Biochemist: The target is the broad specificity phosphatase PhoE from Clostridium: MSNITTVLLIRHADIDIPDGVVDENSISLNSSGEKRAQDLVNIVEKAPISAVYTSNIHRSIQTAQPIFDRLHSSIEHKKIDSPEKIAEDILSNYKGQNVLVIHHSNTVPEIIQILSNKIVEISGFDDFYIVNIYTSDNNENKYTNVVHLKYGD

The starting minibinder is: QRSNLTLSSVRRVRRVLRENGPARKPEIIEMIKQVDPRLDLNPGVSLSFLDDVLDDLEERAERRERRQ

Structure prediction before any mutation:
């Protein structure tokens, strides 16, 4: 069993905000967001990933959809809103594996803080975080590192 | 004081959201409405959606300032 769990984390892709009354769950990705979601597949296809975590919000789920359309069906989709529950689920079910989290500008930093004790920010739709979690064979020692990349155009 | 759609006003609201978002959500929604009164934000929108709104307002403010 691998002693390294790798968590890839991004904010949902690009949206437009319409004028007037807004039901946030009705908002879809704009054209830039659709392209970003397609580009994401090329970035993660060789990881490989075992699961994609999204919130229950449409823009989060829509960002994940090209992964499921273009990659094979063994990748699990988990819809979880709570940063604490996402972190617990990852460490319980995907130890030694790679997972992708597609969440929100406030919750991605919360998940990273829970996993790593590091404080980060999301400033755009192109932030790409990697958290590596190394555990000893008996879980007595834990080390994490956080890498901050940018992706897409 | 009423705020206009400017980069400085948007960035001020974003700082409050990042520093005090959960505790000051109703105030942040009101600040956003003062920046752009045409927005009609449901009080129940998520904190993450407020960041999305501020991204949009920042882009609009940048375009407005380039035209001046």
């Amino acid at each position: 069993m691998s002693n390294i769990t790798t968590v890839l984390l991004i904010r949902h892709a690009d949206i437009d905000i319409p004028d007037g009354v807004v039901d946030e769950n009705s908002i879809s990705l704009n054209s830039s967001g659709e392209k970003r979601a397609q580009d994401l597949v090329n970035i993660v296809e060789k990881a490989p990933i075992s699961a994609v975590y999204t919130s229950n919000i449409h823009r989060s789920i829509q960002t994940a959809q090209p992964i499921f359309d273009r990659l094979h069906s063994s990748i699990e989709h988990k819809k979880i809103d709570s940063p604490e529950k996402i972190a617990e689920d990852i460490l319980s079910n995907y130890k030694g594996q790679n997972v992708l989290v597609i969440h929100h500008s406030n919750t991605v930093p919360e998940i990273i803080q829970i996993l790593s004790n590091k404080i980060v920010e999301i400033s755009g739709f192109d932030d790409f975080y990697i958290v590596n979690i190394y555990t000893s064979d008996n879980n007595e020692n834990k080390y994490t590192n956080v890498v901050h990349l940018k992706y897409g155009d | 004081q009423r705020s206009n759609l400017t980069l400085s006003s948007v960035r001020r609201v974003r700082r409050v959201l990042r520093e005090n978002g959960p505790a000051r959500k109703p105030e942040i929604i009101e600040m956003i409405k003062q920046v752009d009164p045409r927005l009609d934000l449901n009080p129940g929108v998520s904190l993450s959606f407020l960041d999305d709104v501020l991204d949009d307002l920042e882009e609009r403010a940048e375009r407005r300032e380039r035209r001046q």

Structural biologist: Every structure and binding outcome here comes from computation, not measurement.

Biochemist: What do F49R and D52E do to the binder?

Structural biologist: They are predicted to weaken binding greatly, leaving no reliable pose. In the binder's second helix, Phe49 lies against target Ile17, Val22, Glu24 and Ile27, while Asp52 pairs with target Arg11 and Arg59 and hydrogen-bonds to His12. Arginine may suit that largely greasy patch poorly, and glutamate may overreach.

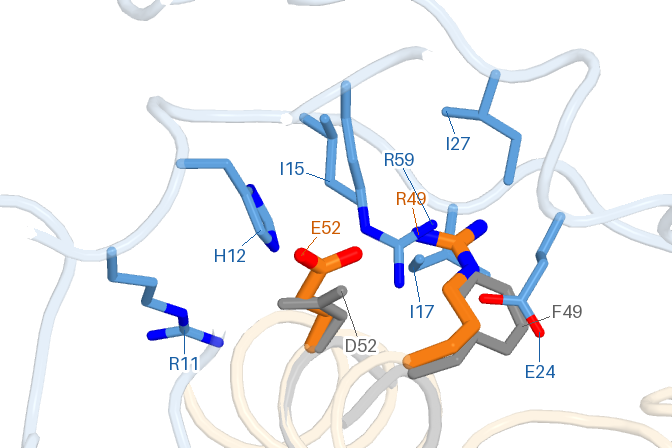
F49R and D52E overlaid on the template's pose near target Arg11, Ile17 and Arg59, with old side chains gray, new ones orange and target residues blue. Only one of the repeated predictions is pictured each time, with dashes for its possible hydrogen bonds; only those that persist from model to model count as bonds in the text.

Biochemist: And L39F, S46Y and S48L?

Structural biologist: Predicted binding weakens sharply, with no dependable pose. Binder loop residue Leu39 only grazes the target, but Ser46 hydrogen-bonds to target Glu24 and Ser48 rests against target His104. Bulkier replacements may not fit.

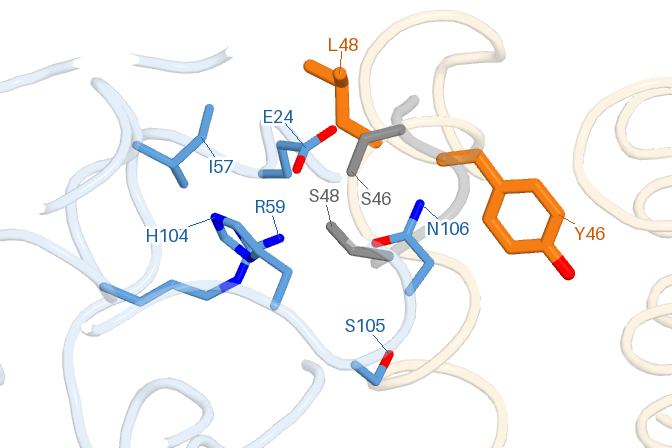
S48L and S46Y overlaid on the template's pose near target Glu24 and His104.

Biochemist: What about V45A with D56A?

Structural biologist: Predicted binding is essentially unchanged. The binder's Ala45 skims target Glu24 as valine does, and Ala56 still meets target Ile17, suggesting that contact needs no carboxylate.

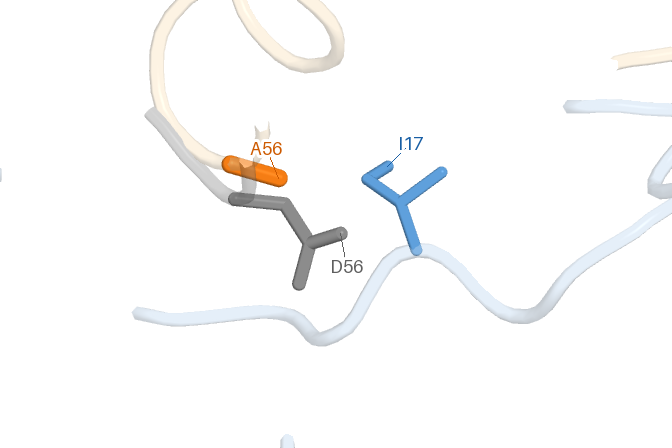
D56A beside target Ile17.

Biochemist: S46K and F49Q?

Structural biologist: These are predicted to weaken binding severely. The pose is uncertain, but the binder gives up a hydroxyl suited to target Glu24 and a ring suited to target Ile17 and Ile27.

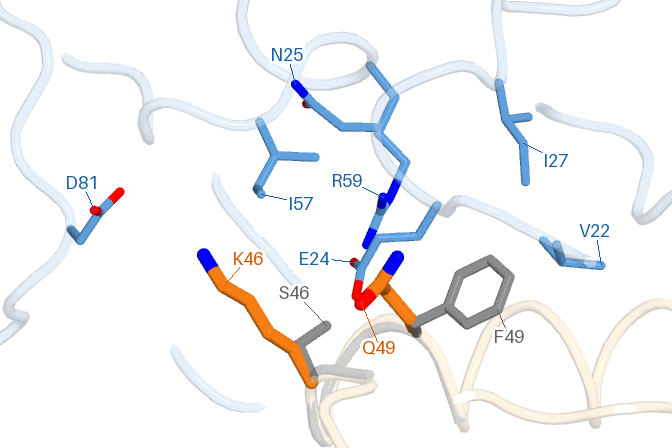
F49Q and S46K overlaid on the template's pose near target Glu24 and Ile27.

Biochemist: How do R18H and S48Y fare?

Structural biologist: Much weaker binding is predicted, without a credible pose. Arg18, in the binder's first helix, forms a salt bridge with target Glu121 that histidine is unlikely to keep. Tyrosine may also crowd target His104.

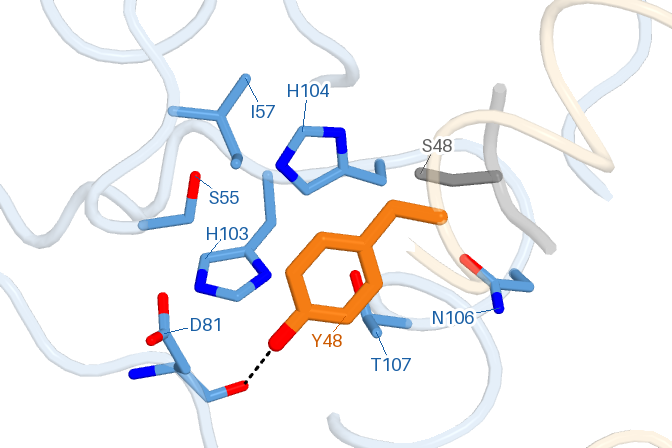
S48Y near target His104 and Asn106.

Biochemist: And R18N with D40W?

Structural biologist: The prediction hardly moves. Binder Asn18 loses the Glu121 bridge, while Trp40, in the loop, lies against target Gly20 and Val21 and makes backbone hydrogen bonds with Gly20 and Val22. Either the bridge matters little or the loop compensates.

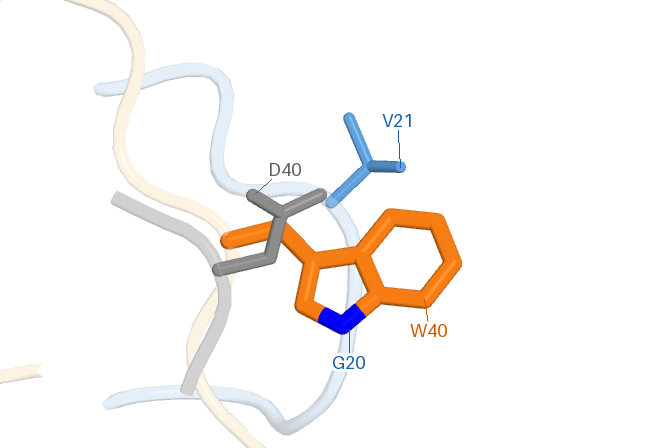
D40W beside target Gly20 and Val21.

Biochemist: What happens with D51N and V53G?

Structural biologist: They are predicted to weaken binding. Binder residue 51 trades its hydrogen bond to target Ser105 for contact with Asn106, and Gly53 scarcely reaches target Ile17, which valine covers. The Arg18 bridge also goes. Glycine may additionally loosen the helix.

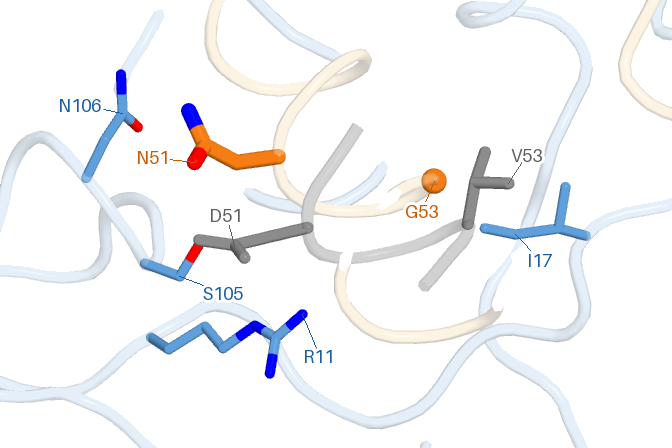
D51N and V53G near target Ile17, Ser105 and Asn106.

Biochemist: D51E, D52A and D55N together?

Structural biologist: Predicted binding weakens drastically, and no trustworthy pose emerges. Binder Asp52 and Asp55 both pair with target Arg11, so removing their charges probably outweighs lengthening residue 51.

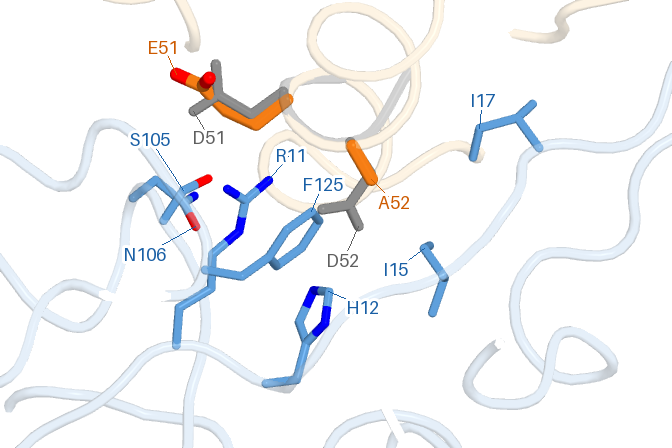
D52A and D51E overlaid on the template's pose near target Arg11, His12 and Ser105.

Biochemist: What about F49S and D55Q?

Structural biologist: Weaker binding is predicted. Binder Ser49 hydrogen-bonds to target Glu24 and Arg59 but abandons the hydrophobic patch. Gln55 swaps the Arg11 salt bridge for a hydrogen bond to target Ser123's backbone. The new bonds apparently don't repay the losses.

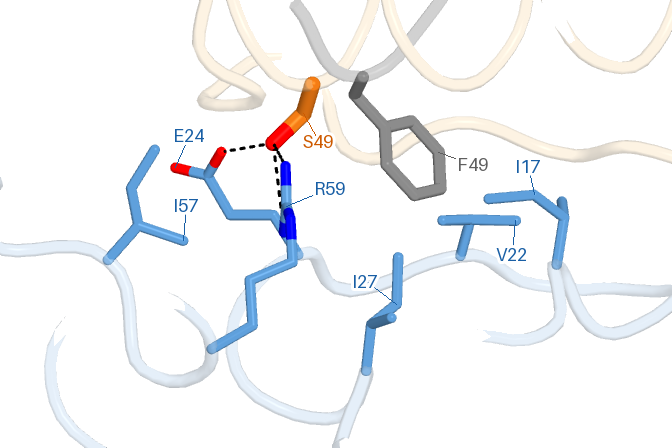
F49S near target Ile17, Glu24 and Arg59.

Biochemist: And D40V with V45A?

Structural biologist: Predicted binding stays about level. Binder residue 40 shifts its contact from target Val21 to Gly20, and Ala45 remains peripheral, so the template is still the starting design.

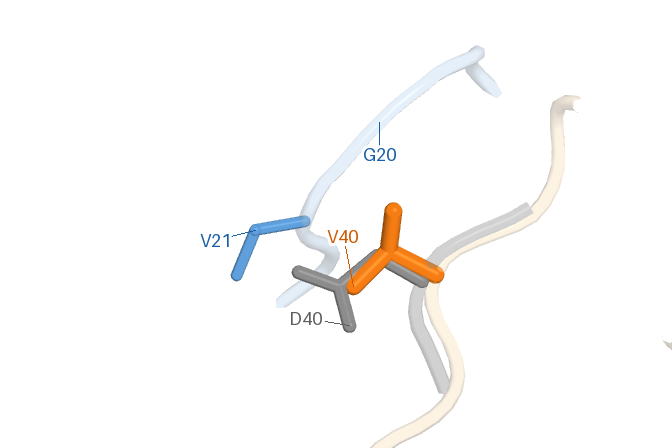
D40V beside target Gly20 and Val21.

Biochemist: What do K33H, N42K and D56H do?

Structural biologist: They are predicted to strengthen binding, and this design becomes the template. In the binder's loop, Asn42 only brushes target Val22, whereas Lys42 lies along Val21 and forms a salt bridge with Asp23. His56 keeps the Ile17 contact, residue 33 has no steady partner either way, and the Arg18 bridge disappears. Lysine plausibly helps, though it isn't isolated.

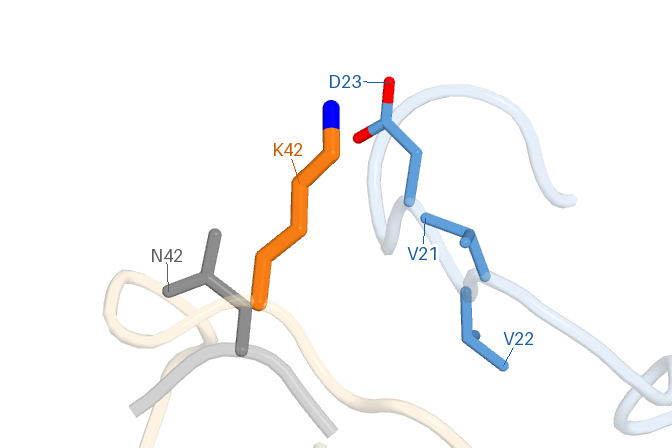
N42K beside target Val21, Val22 and Asp23.

Biochemist: L39I and F49L on that template?

Structural biologist: Stronger binding is predicted, so both carry forward. Binder Ile39 skirts the target's loop much as leucine does. Leu49 keeps target Glu24 and Ile27 but loses Ile17, Val22 and Arg59. The contacts don't explain the gain.

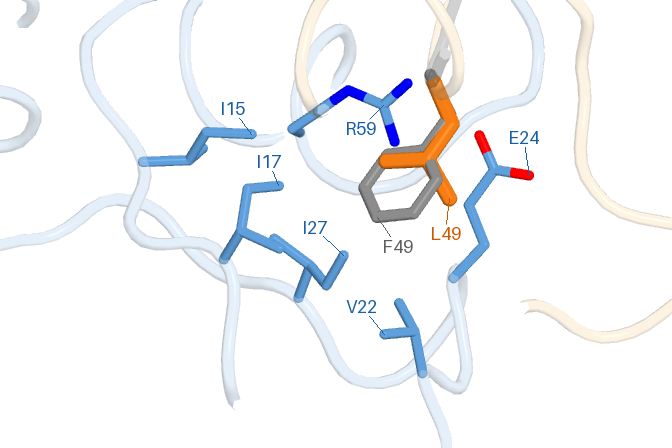
F49L near target Ile17, Glu24 and Ile27.

Biochemist: How about R38K, L49R and D52Q?

Structural biologist: The trio is predicted to weaken binding heavily, with no settled pose. Lysine could preserve binder Arg38's backbone bond to target Gly20. Likelier problems are neutralizing Asp52 and placing a positive residue 49 near target Arg59.

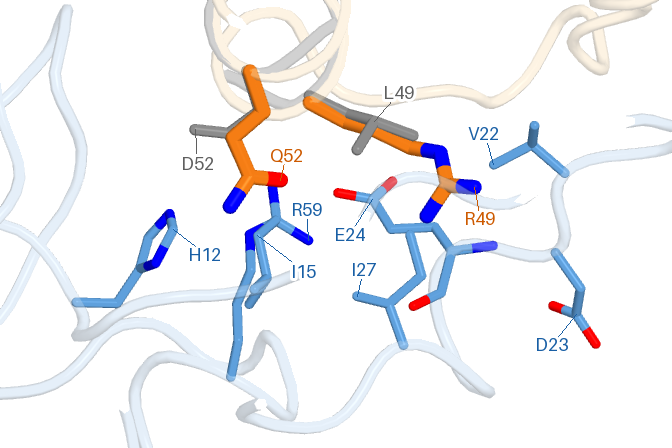
D52Q and L49R overlaid on the template's pose near target His12, Glu24 and Arg59.

Biochemist: R38A, D40N and L49I?

Structural biologist: Predicted binding weakens. Binder residues 38 and 40 keep their backbone bonds to the target's loop, while Ile49 touches target Arg59 instead of Ile27. Isoleucine's branching may fit less well, but any of the substitutions could contribute.

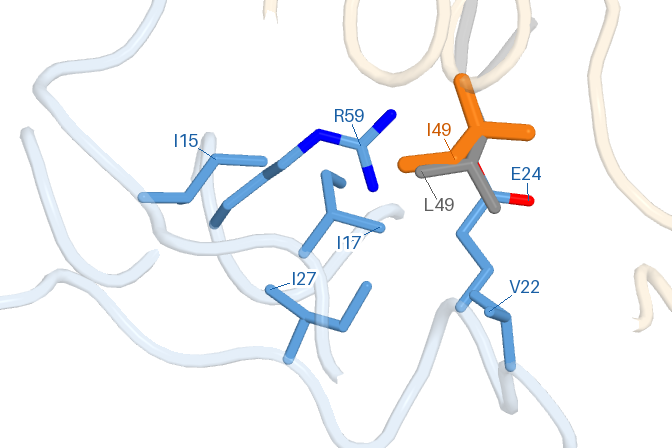
L49I near target Glu24, Ile27 and Arg59.

Biochemist: And S48G, L49R and D52P?

Structural biologist: A steep weakening is predicted, and the pose is unreliable. The binder loses Ser48's hydroxyl, which in this template bonds to target Asn106, along with Asp52's charge. Glycine and proline probably destabilize the helix too.

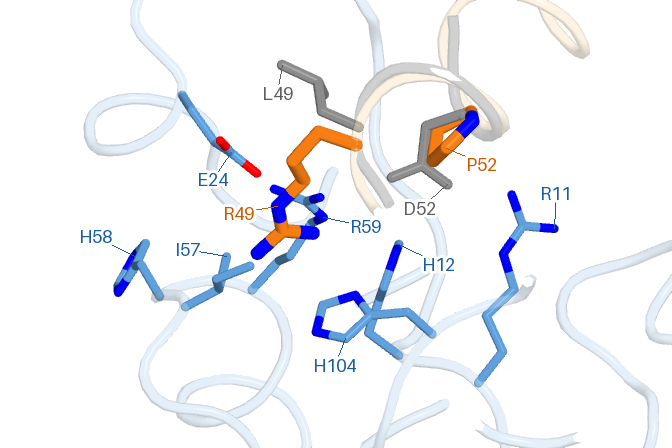
D52P and L49R overlaid on the template's pose near target Arg11, His12 and Arg59.

Biochemist: What comes of V45A with S48T?

Structural biologist: They are predicted to weaken binding greatly. Binder Thr48 retains serine's contacts with target His104 and Asn106, and Ala45 loses only glancing ones, so contacts don't account for it. Since V45A is tolerated in earlier designs, I suspect threonine's extra methyl.

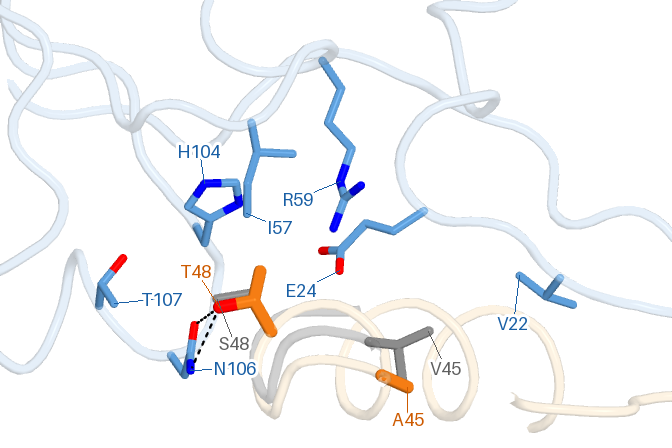
S48T and V45A near target Glu24, His104 and Asn106.

Biochemist: D40V and D51E?

Structural biologist: This pair is predicted to strengthen binding and joins the template. Binder Val40 keeps aspartate's contacts, Glu51 leaves target Ser105 for Asn106, and Lys42 gains a backbone bond with target Val22. Closer loop pairing may help, but neither substitution can claim the credit alone.

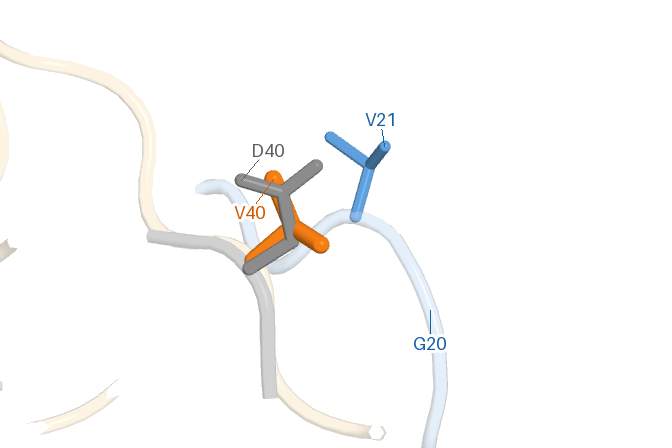
D40V beside target Gly20 and Val21.

Biochemist: And S46L with L49R?

Structural biologist: Far weaker binding is predicted, with no convincing pose. Both binder positions contact target Glu24, and leucine cannot replace serine's side-chain hydrogen bond. Every design with Arg49 fares badly, though it always comes with other substitutions.

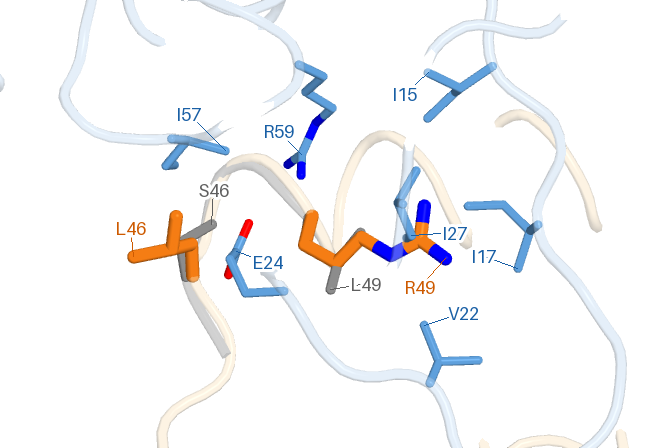
L49R and S46L overlaid on the template's pose near target Glu24, Ile27 and Arg59.

Biochemist: Which design is best overall?

Structural biologist: The one carrying K33H, L39I, D40V, N42K, F49L, D51E and D56H, predicted to bind far more strongly than the start: QRSNLTLSSVRRVRRVLRENGPARKPEIIEMIHQVDPRIVLKPGVSLSLLEDVLDHLEERAERRERRQ

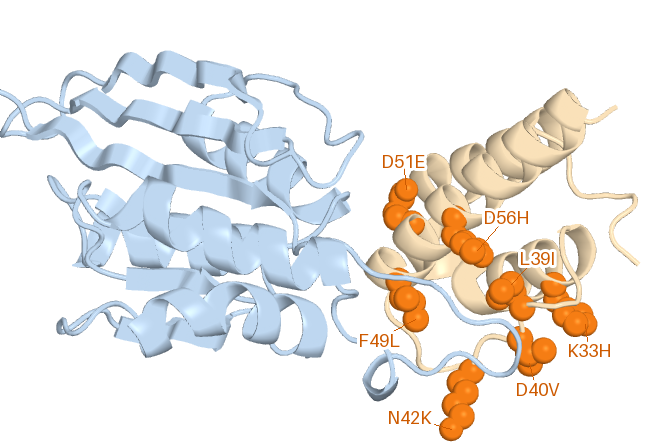
The final complex, with the target pale blue, the binder pale orange and side chains that differ from the start as orange spheres.

Biochemist: So what does this target want from a binder?

Structural biologist: The predictions favor an acidic helix face, with binder Asp52 engaging target Arg11, His12 and Arg59, and Asp55 also pairing with Arg11. They favor small serines at binder positions 46 and 48, facing target Glu24 and His104, and a hydrophobic residue 49, with leucine in the best design. Binder Val53 and His56 cover target Ile17, and Glu51 meets target Asn106.

The binder's loop does well pairing its backbone with target Gly20 and Val22 through residues 38, 40 and 42, with lysine at 42 beside target Asp23. Position 40 accepts varied side chains, and binder Arg18's bridge appears dispensable.

With the caveat that these substitutions all come in groups, the predictions argue against replacing the serines at 46 and 48, altering Asp52 or Asp55, making residue 49 polar or charged, and putting glycine or proline in the second helix.